# Fitting an antibody to a DUF2591 domain-containing protein

How can an antibody grip a surface that mixes aromatic rings, charged side chains and exposed backbone? This site on a DUF2591 domain-containing protein spans helices, strands and loops, and any polar group covered there needs a partner to replace the water it loses. The structures and binding effects described here all come from computation, with none measured at the bench.

Target sequence: MDYSKLSDGEISVRLAYFLKPKYSATIHPHESTGANLSWNWFNTVQNTGYFPLRRAEELFPAMKKHRIGLTPSGKTVWQASHESGISSTHRNPLRAVAIVYLLLKESANVQDNPA

Starting antibody variable domains: VH: QVQLTESGPGLVAPSQSLSITCTVSGFSLTRNSVHWVRQPPGKGLEWLVVIWLNGKAKYNSALKSRLSISKDNSKSQVFLKMNSLQTDDTAMYYCARNILMDYWGQGTTLTVSS VL: DIELTQSPATLSVTPGDSVSLSCRASQSVDHDLHWYQQKSHESPRLLIKYASTLMSGIPSRFSGSGSGTDFTLSINSVETEDFGMYFCQQDDDYPWTFGGGTKLEIK

Folding the sequences together gives this model.
Amino acid sequence: MDYSKLSDGEISVRLAYFLKPKYSATIHPHESTGANLSWNWFNTVQNTGYFPLRRAEELFPAMKKHRIGLTPSGKTVWQASHESGISSTHRNPLRAVAIVYLLLKESANVQDNPA
Amino acid sequence: QVQLTESGPGLVAPSQSLSITCTVSGFSLTRNSVHWVRQPPGKGLEWLVVIWLNGKAKYNSALKSRLSISKDNSKSQVFLKMNSLQTDDTAMYYCARNILMDYWGQGTTLTVSS
Amino acid sequence: DIELTQSPATLSVTPGDSVSLSCRASQSVDHDLHWYQQKSHESPRLLIKYASTLMSGIPSRFSGSGSGTDFTLSINSVETEDFGMYFCQQDDDYPWTFGGGTKLEIK
Repeated sequence: MDYSKLSDGEISVRLAYFLKPKYSATIHPHESTGANLSWNWFNTVQNTGYFPLRRAEELFPAMKKHRIGLTPSGKTVWQASHESGISSTHRNPLRAVAIVYLLLKESANVQDNPA
Repeated sequence: QVQLTESGPGLVAPSQSLSITCTVSGFSLTRNSVHWVRQPPGKGLEWLVVIWLNGKAKYNSALKSRLSISKDNSKSQVFLKMNSLQTDDTAMYYCARNILMDYWGQGTTLTVSS
Repeated sequence: DIELTQSPATLSVTPGDSVSLSCRASQSVDHDLHWYQQKSHESPRLLIKYASTLMSGIPSRFSGSGSGTDFTLSINSVETEDFGMYFCQQDDDYPWTFGGGTKLEIK
């Protein structure tokens, strides 16, 4: 999987699978950079917004647990990294962290010749 | 196709050292991690070590003093060494790919006996 | 070390029965819990990742559930090829650990 080609909303949905496992997640209908979390409560569907790429508190516990580091890389870019050598760069540091997290959780199995 | 193949000495005397090799194909060691896991006869599985993409390793602390791992990315080989072997180190030794251990080799048997 | 306790140690069943295998962690592992099958004289095979996600090629009669400390592997209508050992494994914290296994055998 090449996470660099996913939208922020798609990244947010994938993060929710791991960080919000009690919910069903889809791309947010009004804020496409985030996800909508839904669940059933007394036969009604409940919804709330989930914005892990804008709200650091949504990612920091996972960043701390997995010891994902952040460093500046050039003028406007951040590098997230893990002791395994998995890394990602992005102008949004939360997206860089998120991609490293997803690579850790879904295996660092990036094909040698990805499409 | 992903494949891992372990090779080792089979029989080793107590107090000697184990050297086993995992030869991989269908993936690159620069983009994938490799684990070693052992299984004593008729018993469960024990995780030993992982070697990461960048060559750094994380060892099971119970065995860390006796283990070392390295790799040769260009030859697609991972090398495990274990020192001071005892009879309770007798087991099947497996290598497995990636953090999730989604592909395993067939294993190589080590017997530690006089 | 996170200890994983599997129960029962042995399940004796007739093909067609449905079964549930339990794995209990000594502390929360969130859903970083994976299930493996090991048939006689074979290496382990990853069945389910992250408590509930079936690996590609695994029959839909297998399912997983749970989070935190309590996890269940279910097999709906056991087939003859399903007999063997089942292990849970966590990768929440080092060292990675496996449960002691549940043997699924023919009655």

Residues are numbered sequentially along each chain. Each variant is built on the current lead and compared with it, beginning with the starting design.

## Heavy-chain Trp52 to Thr

What happens when Trp52 in CDR-H2 shrinks to Thr? The modelled interaction gets much weaker, and the change is dropped. Tryptophan rests against target Ser84, whereas the variant has no reliable pose. A small branched side chain probably cannot replace the broad ring, which may also support its own loop.

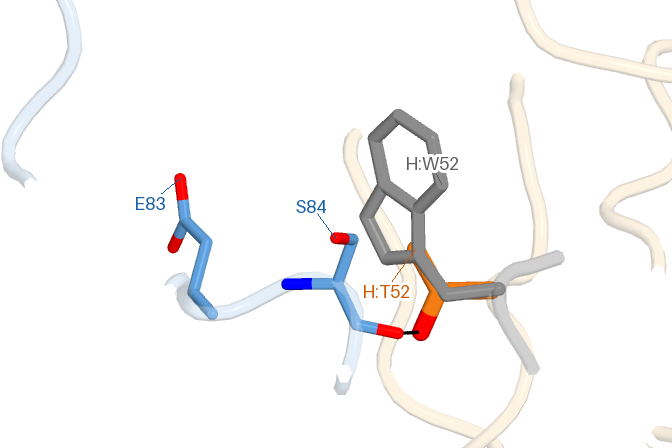
Heavy-chain Trp52 to Thr, with the old side chain gray, the new one orange, and target Glu83 and Ser84 blue. In every panel, a dashed line is a polar contact in that particular model; the text goes by what most predictions agree on, which may be fewer bonds.

## Heavy-chain Asn32 to Asp

Does a negative charge suit this CDR-H1 position? The change is predicted to be very harmful and is discarded. Asn32 only grazes target Asn109, yet with Asp the complex cannot be placed confidently. So slight a contact does not explain the result, though an unpaired charge might be costly here.

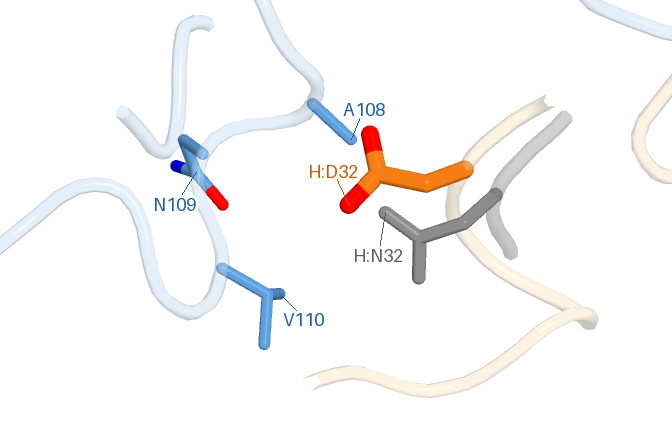
Heavy-chain Asn32 to Asp beside target Ala108, Asn109 and Val110.

## Heavy-chain Asn98 to Val and light-chain Thr53 to Tyr

How do these less polar side chains fare in CDR-H3 and CDR-L2? The variant ranks worse, so the lead stays. Heavy-chain position 98 trades contact with target Ser107 for Ala108. Light-chain Thr53 hydrogen-bonds to target Tyr17, which the bulkier Tyr hardly reaches, and light-chain His31 stops leaning on target Phe18. The lost bond may matter, but the pairing hides each change's share.

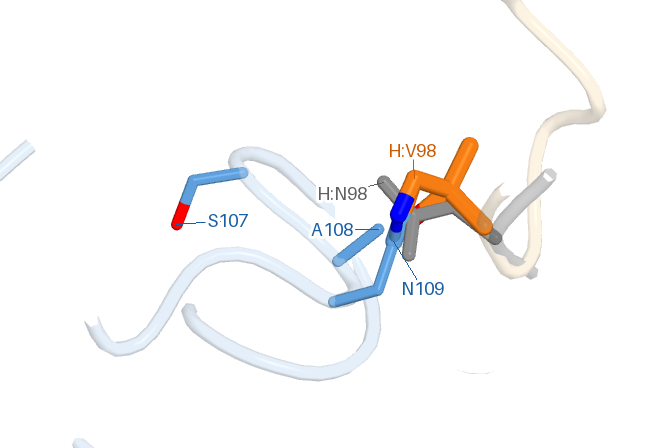
Heavy-chain Asn98 to Val near target Ser107, Ala108 and Asn109.

## Heavy-chain Lys56 to Tyr and light-chain Asp92 to Met

What follows from removing a charge from both CDR-H2 and CDR-L3? The modelled interface deteriorates sharply, and neither change is kept. No dependable pose emerges. Heavy-chain Lys56 only brushes target Glu83, but light-chain Asp92 forms a salt bridge with target Lys65. Neutral Met cannot supply that pairing, making it the likelier cause, though neither change is tested alone.

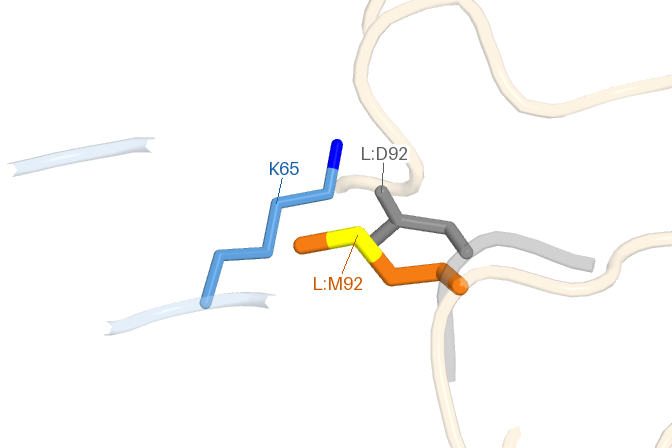
Light-chain Asp92 to Met beside target Lys65.

## Heavy-chain Arg31 to Lys and Leu53 to Ile

Do conservative swaps in CDR-H1 and CDR-H2 make a difference? Together they are predicted to be harmless, but bring no gain and are not adopted. Arg31 lies against target Val110 and Asp112, while Lys finds no lasting partner. Position 53 moves from target Ala108 to Gly85 and Ile86. Light-chain His31 also loses its bond to target Tyr17 and its packing against Phe18. These contacts may be dispensable, or the new packing may offset their loss.

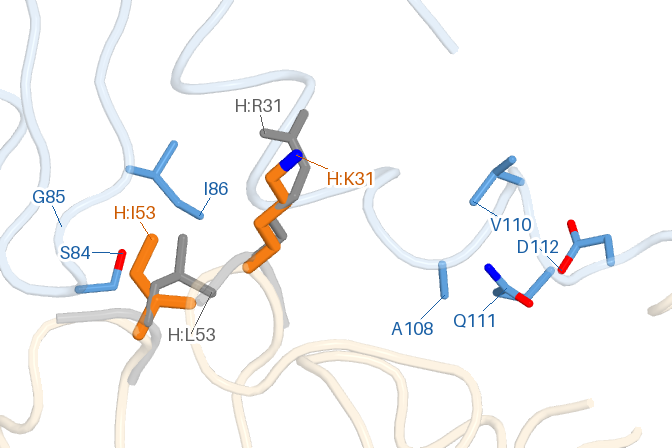
Heavy-chain Leu53 to Ile and Arg31 to Lys among target Ser84 through Ile86, Ala108 and Val110 through Asp112.

## Heavy-chain Leu100 to Arg and light-chain Tyr50 to Gly

What if CDR-H3 gains an arginine while CDR-L2 loses a ring? This variant ranks far worse and is set aside. Heavy-chain Leu100 skims target Lys105 through Ser107, whereas Arg hydrogen-bonds to the backbone of Leu104 and Lys105. Light-chain Tyr50 covers target Tyr17, Phe18 and Lys105 and bonds to the Lys105 backbone; Gly offers only a backbone bond to Tyr17. Light-chain Ser52 gains a bond to Tyr17, while heavy-chain Asn54 loses one to target Ser84. The new bonds probably cannot repay the missing ring, although placing Arg beside a lysine may also hurt.

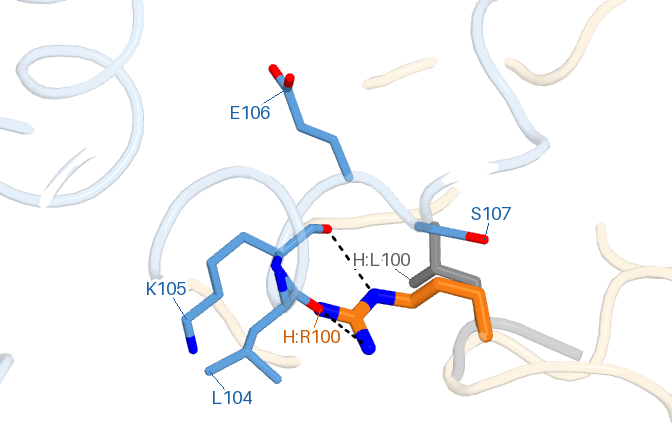
Heavy-chain Leu100 to Arg alongside target Leu104 through Ser107.

## Heavy-chain Leu53 to Ala and light-chain His31 to Asn

How do smaller side chains do in CDR-H2 and CDR-L1? The ranking is essentially unchanged, and the current lead stands. Heavy-chain Ala53 gives up target Ala108 and scarcely meets Ser84, while heavy-chain Asn54 loses its backbone bond to Ser84. Light-chain Asn31 preserves histidine's bond to the target Tyr17 backbone and its contact with Pro21, but lets go of Phe18. Both positions appear tolerant.

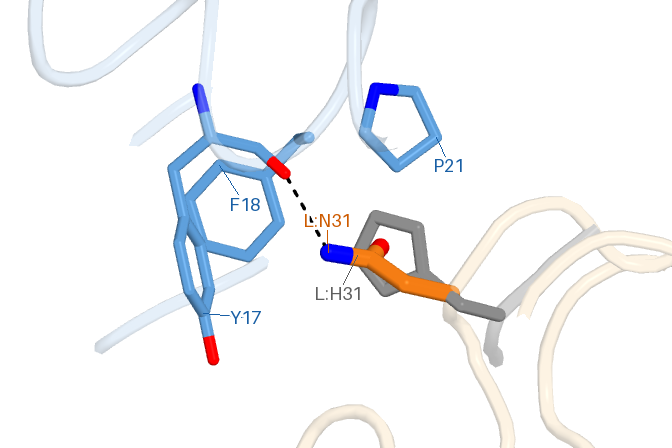
Light-chain His31 to Asn near target Tyr17, Phe18 and Pro21.

## Heavy-chain Ile99 to His

Does a polar ring suit this CDR-H3 position? The modelled interaction gets stronger, and the variant becomes the current lead. Ile99 contacts target Leu104, while His lies against Lys105. The flat ring may fit the lysine's long carbon chain while remaining comfortable in polar surroundings. Because it is made alone, this change earns the credit.

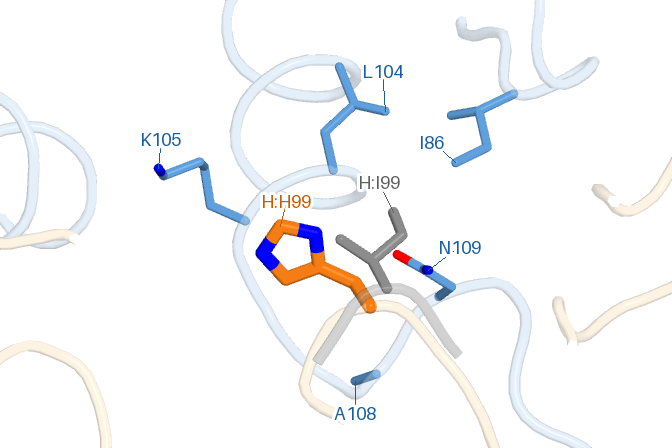
Heavy-chain Ile99 to His among target Ile86, Leu104, Lys105, Ala108 and Asn109.

## Light-chain Asp32 to Tyr and Tyr50 to Glu

Can CDR-L1 and CDR-L2 trade an acid and a ring? The exchange is predicted to be severely harmful, so the lead is retained. Asp32 forms a salt bridge with target Lys105, and Tyr50 lies across Tyr17, Phe18 and Lys105. The variant yields no trustworthy pose. Placement seems to matter as much as composition: Tyr cannot form the salt bridge, and Glu is a poor cover for aromatic rings.

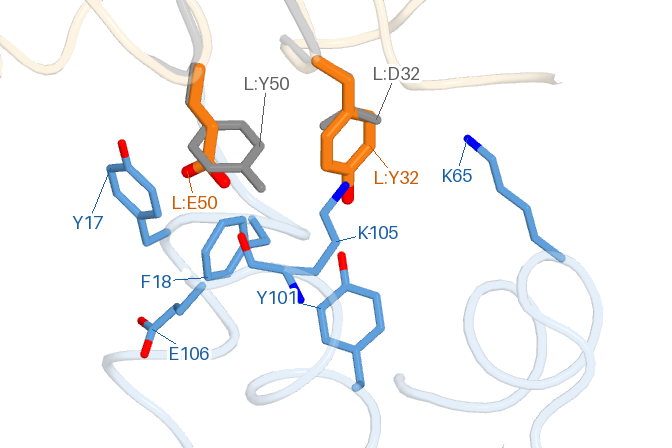
Light-chain Tyr50 to Glu and Asp32 to Tyr, laid onto the earlier design's pose, with target Tyr17, Phe18, Lys65, Tyr101, Lys105 and Glu106.

## Heavy-chain Asn54 to Tyr and Leu100 to Phe

What do added rings in CDR-H2 and CDR-H3 do? The modelled interface deteriorates greatly, and both changes are rejected. Asn54 hydrogen-bonds to the backbone of target Glu83 and Ser84 and touches Gly85; Tyr keeps only the Gly85 contact. Phe100 adds target Glu106 to leucine's Ser107 contact. The pose shifts, with heavy-chain Lys56 gaining a salt bridge to Glu83 and heavy-chain Leu53 a backbone bond to Ser84. Losing the compact amide's bonds is a plausible cause, but so is crowding by either ring.

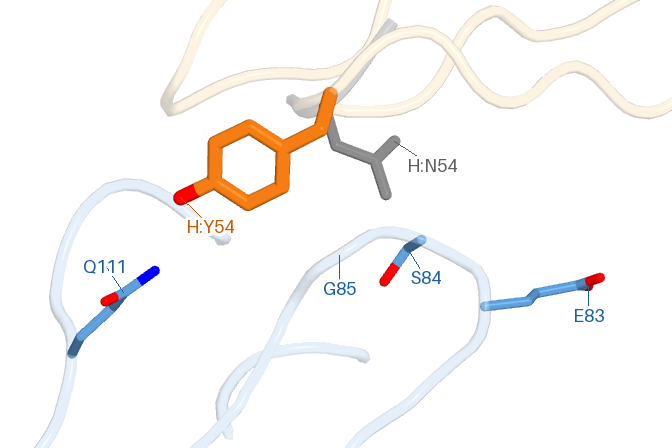
Heavy-chain Asn54 to Tyr near target Glu83, Ser84, Gly85 and Gln111.

## Heavy-chain Leu53 to Phe and light-chain His31 to Arg

How do larger side chains do at these CDR-H2 and CDR-L1 positions? The pair ranks better and is carried forward. Heavy-chain Leu53 touches target Val110 in the current lead, whereas Phe spreads over Ser84, Gly85, Ile86 and Asn109. Light-chain Arg31 adds target Tyr17 to histidine's contacts with Phe18 and Pro21. Broader packing may outweigh two losses: the heavy-chain Asn54 backbone bond to Ser84 and the light-chain Asp30 salt bridge to target Lys65. Neither change can claim the gain alone.

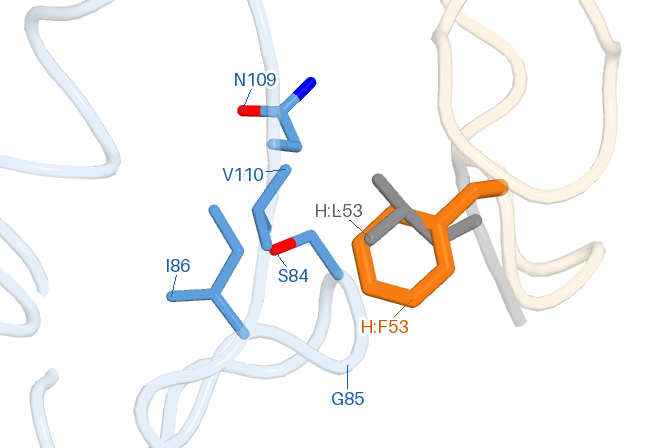
Heavy-chain Leu53 to Phe with target Ser84, Gly85, Ile86, Asn109 and Val110.

## Light-chain Asp30 to Met and Asp91 to Thr

What comes of removing acids from CDR-L1 and CDR-L3? The modelled interface improves, giving a new lead with both changes. Asp30, now without its salt bridge, only brushes target Phe18 and Pro21, while Met settles against Leu19. Position 91 has no persistent target contact as either residue. The gain could reflect hydrophobic packing, the removal of unpaired charges, or both.

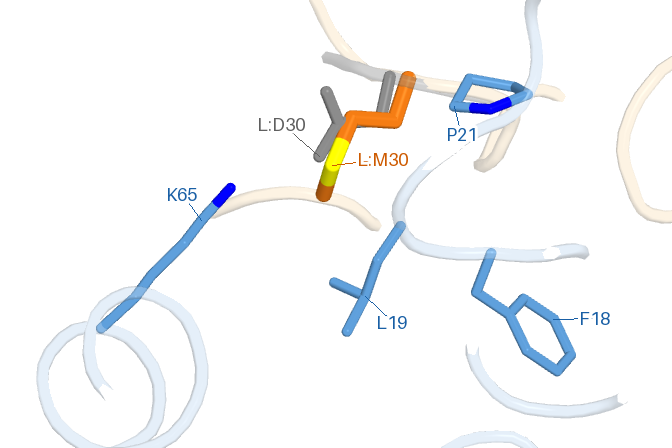
Light-chain Asp30 to Met near target Phe18, Leu19, Pro21 and Lys65.

## Heavy-chain Phe53 to Gln

Does this CDR-H2 position need its ring? The change is predicted to be harmless, with no advantage, so Phe stays. Phe covers target Ser84, Gly85, Ile86 and Gln111, while Gln just grazes Asn109. Heavy-chain His99 gains a bond to the target Glu106 backbone, perhaps compensating. The ring appears optional, which hints that light-chain Arg31 matters more in their shared gain.

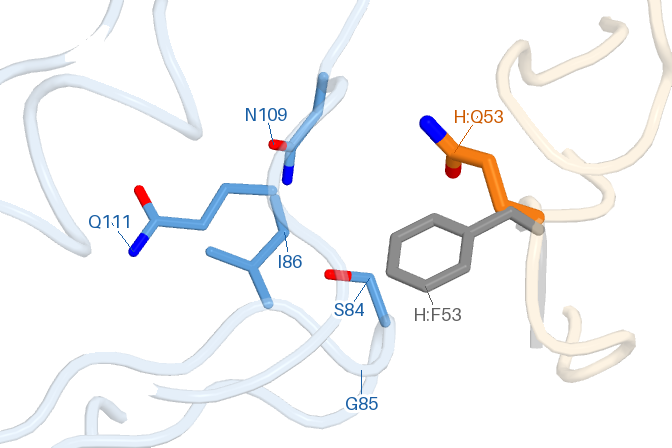
Heavy-chain Phe53 to Gln among target Ser84, Gly85, Ile86, Asn109 and Gln111.

## Light-chain Met30 to Leu and Asp32 to Glu

How does CDR-L1 respond to a different hydrophobic residue and a longer acid? The modelled interaction holds steady, and the lead remains. Leu30 contacts target Pro21 instead of Leu19. Glu32 keeps the salt bridge to target Lys105 and also lies against it, while light-chain Arg31 loses a hydrogen bond to target Tyr17. Chemical class seems more important here than exact shape.

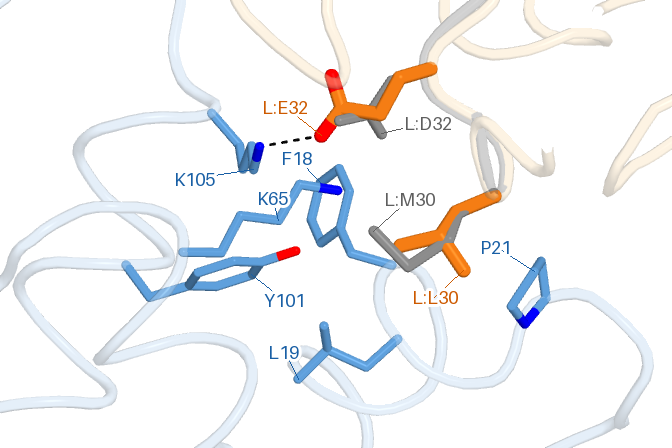
Light-chain Met30 to Leu and Asp32 to Glu with target Phe18, Leu19, Pro21, Lys65, Tyr101 and Lys105.

## Heavy-chain Asn98 to Val

What does this CDR-H3 change do alone? The variant ranks about level with the current lead and is not adopted. Asn98 bonds to the target Ser107 backbone and contacts Ala108, whereas Val only skims Ser107 and Asn109. Heavy-chain Leu100 and Asp102 also release Ser107, but heavy-chain His99 gains a bond to the target Glu106 backbone. This tolerance points to light-chain Thr53 to Tyr as the problem in the earlier pairing, although the lead has since changed.

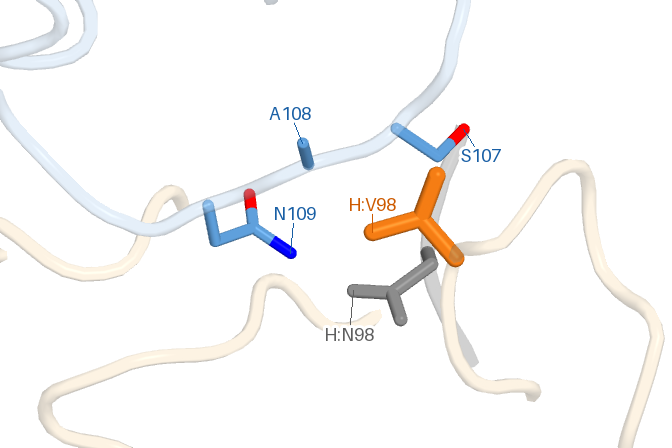
Heavy-chain Asn98 to Val beside target Ser107, Ala108 and Asn109.

## The resulting design

The best design overall carries heavy-chain Leu53 to Phe and Ile99 to His, plus light-chain Asp30 to Met, His31 to Arg and Asp91 to Thr. It ranks far better than the start, and its interface is predicted with confidence.

Final sequences: VH: QVQLTESGPGLVAPSQSLSITCTVSGFSLTRNSVHWVRQPPGKGLEWLVVIWFNGKAKYNSALKSRLSISKDNSKSQVFLKMNSLQTDDTAMYYCARNHLMDYWGQGTTLTVSS VL: DIELTQSPATLSVTPGDSVSLSCRASQSVMRDLHWYQQKSHESPRLLIKYASTLMSGIPSRFSGSGSGTDFTLSINSVETEDFGMYFCQQTDDYPWTFGGGTKLEIK

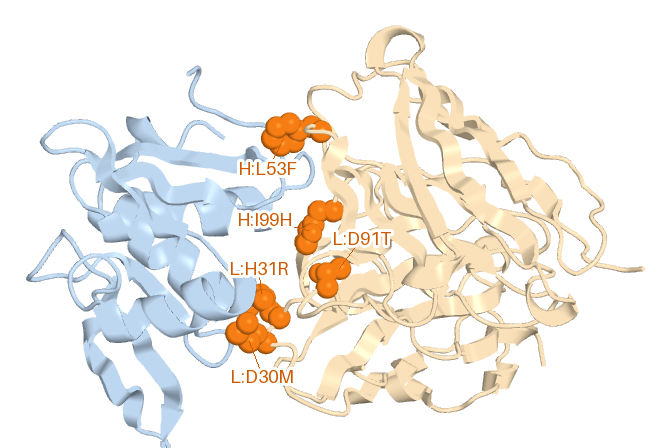
The whole final complex, with the target pale blue, the antibody pale orange and side chains that differ from the start as orange spheres.

## What this target wants

Around target Lys105 and Lys65, the predictions favor acids: Asp or Glu at light-chain 32 and Asp at light-chain 92. Heavy-chain His99 against Lys105 is the one gain traced to a single change. At target Tyr17, Phe18, Leu19 and Pro21, they favor light-chain Tyr50 for its ring, Thr53 for its hydrogen bond, Arg31 for its reach, and Met or Leu at 30. Along target His82 through Gly85, they favor the large ring of heavy-chain Trp52 and the backbone-binding amide of Asn54. Apart from Trp52 and His99, these preferences are inferred from paired changes.

Heavy-chain positions 53 and 98 appear forgiving despite their contacts. The predictions argue against Thr at heavy-chain 52, Asp at heavy-chain 32, and combinations that remove light-chain Tyr50, heavy-chain Asn54 or the acids at light-chain 32 and 92, even when new bonds appear elsewhere.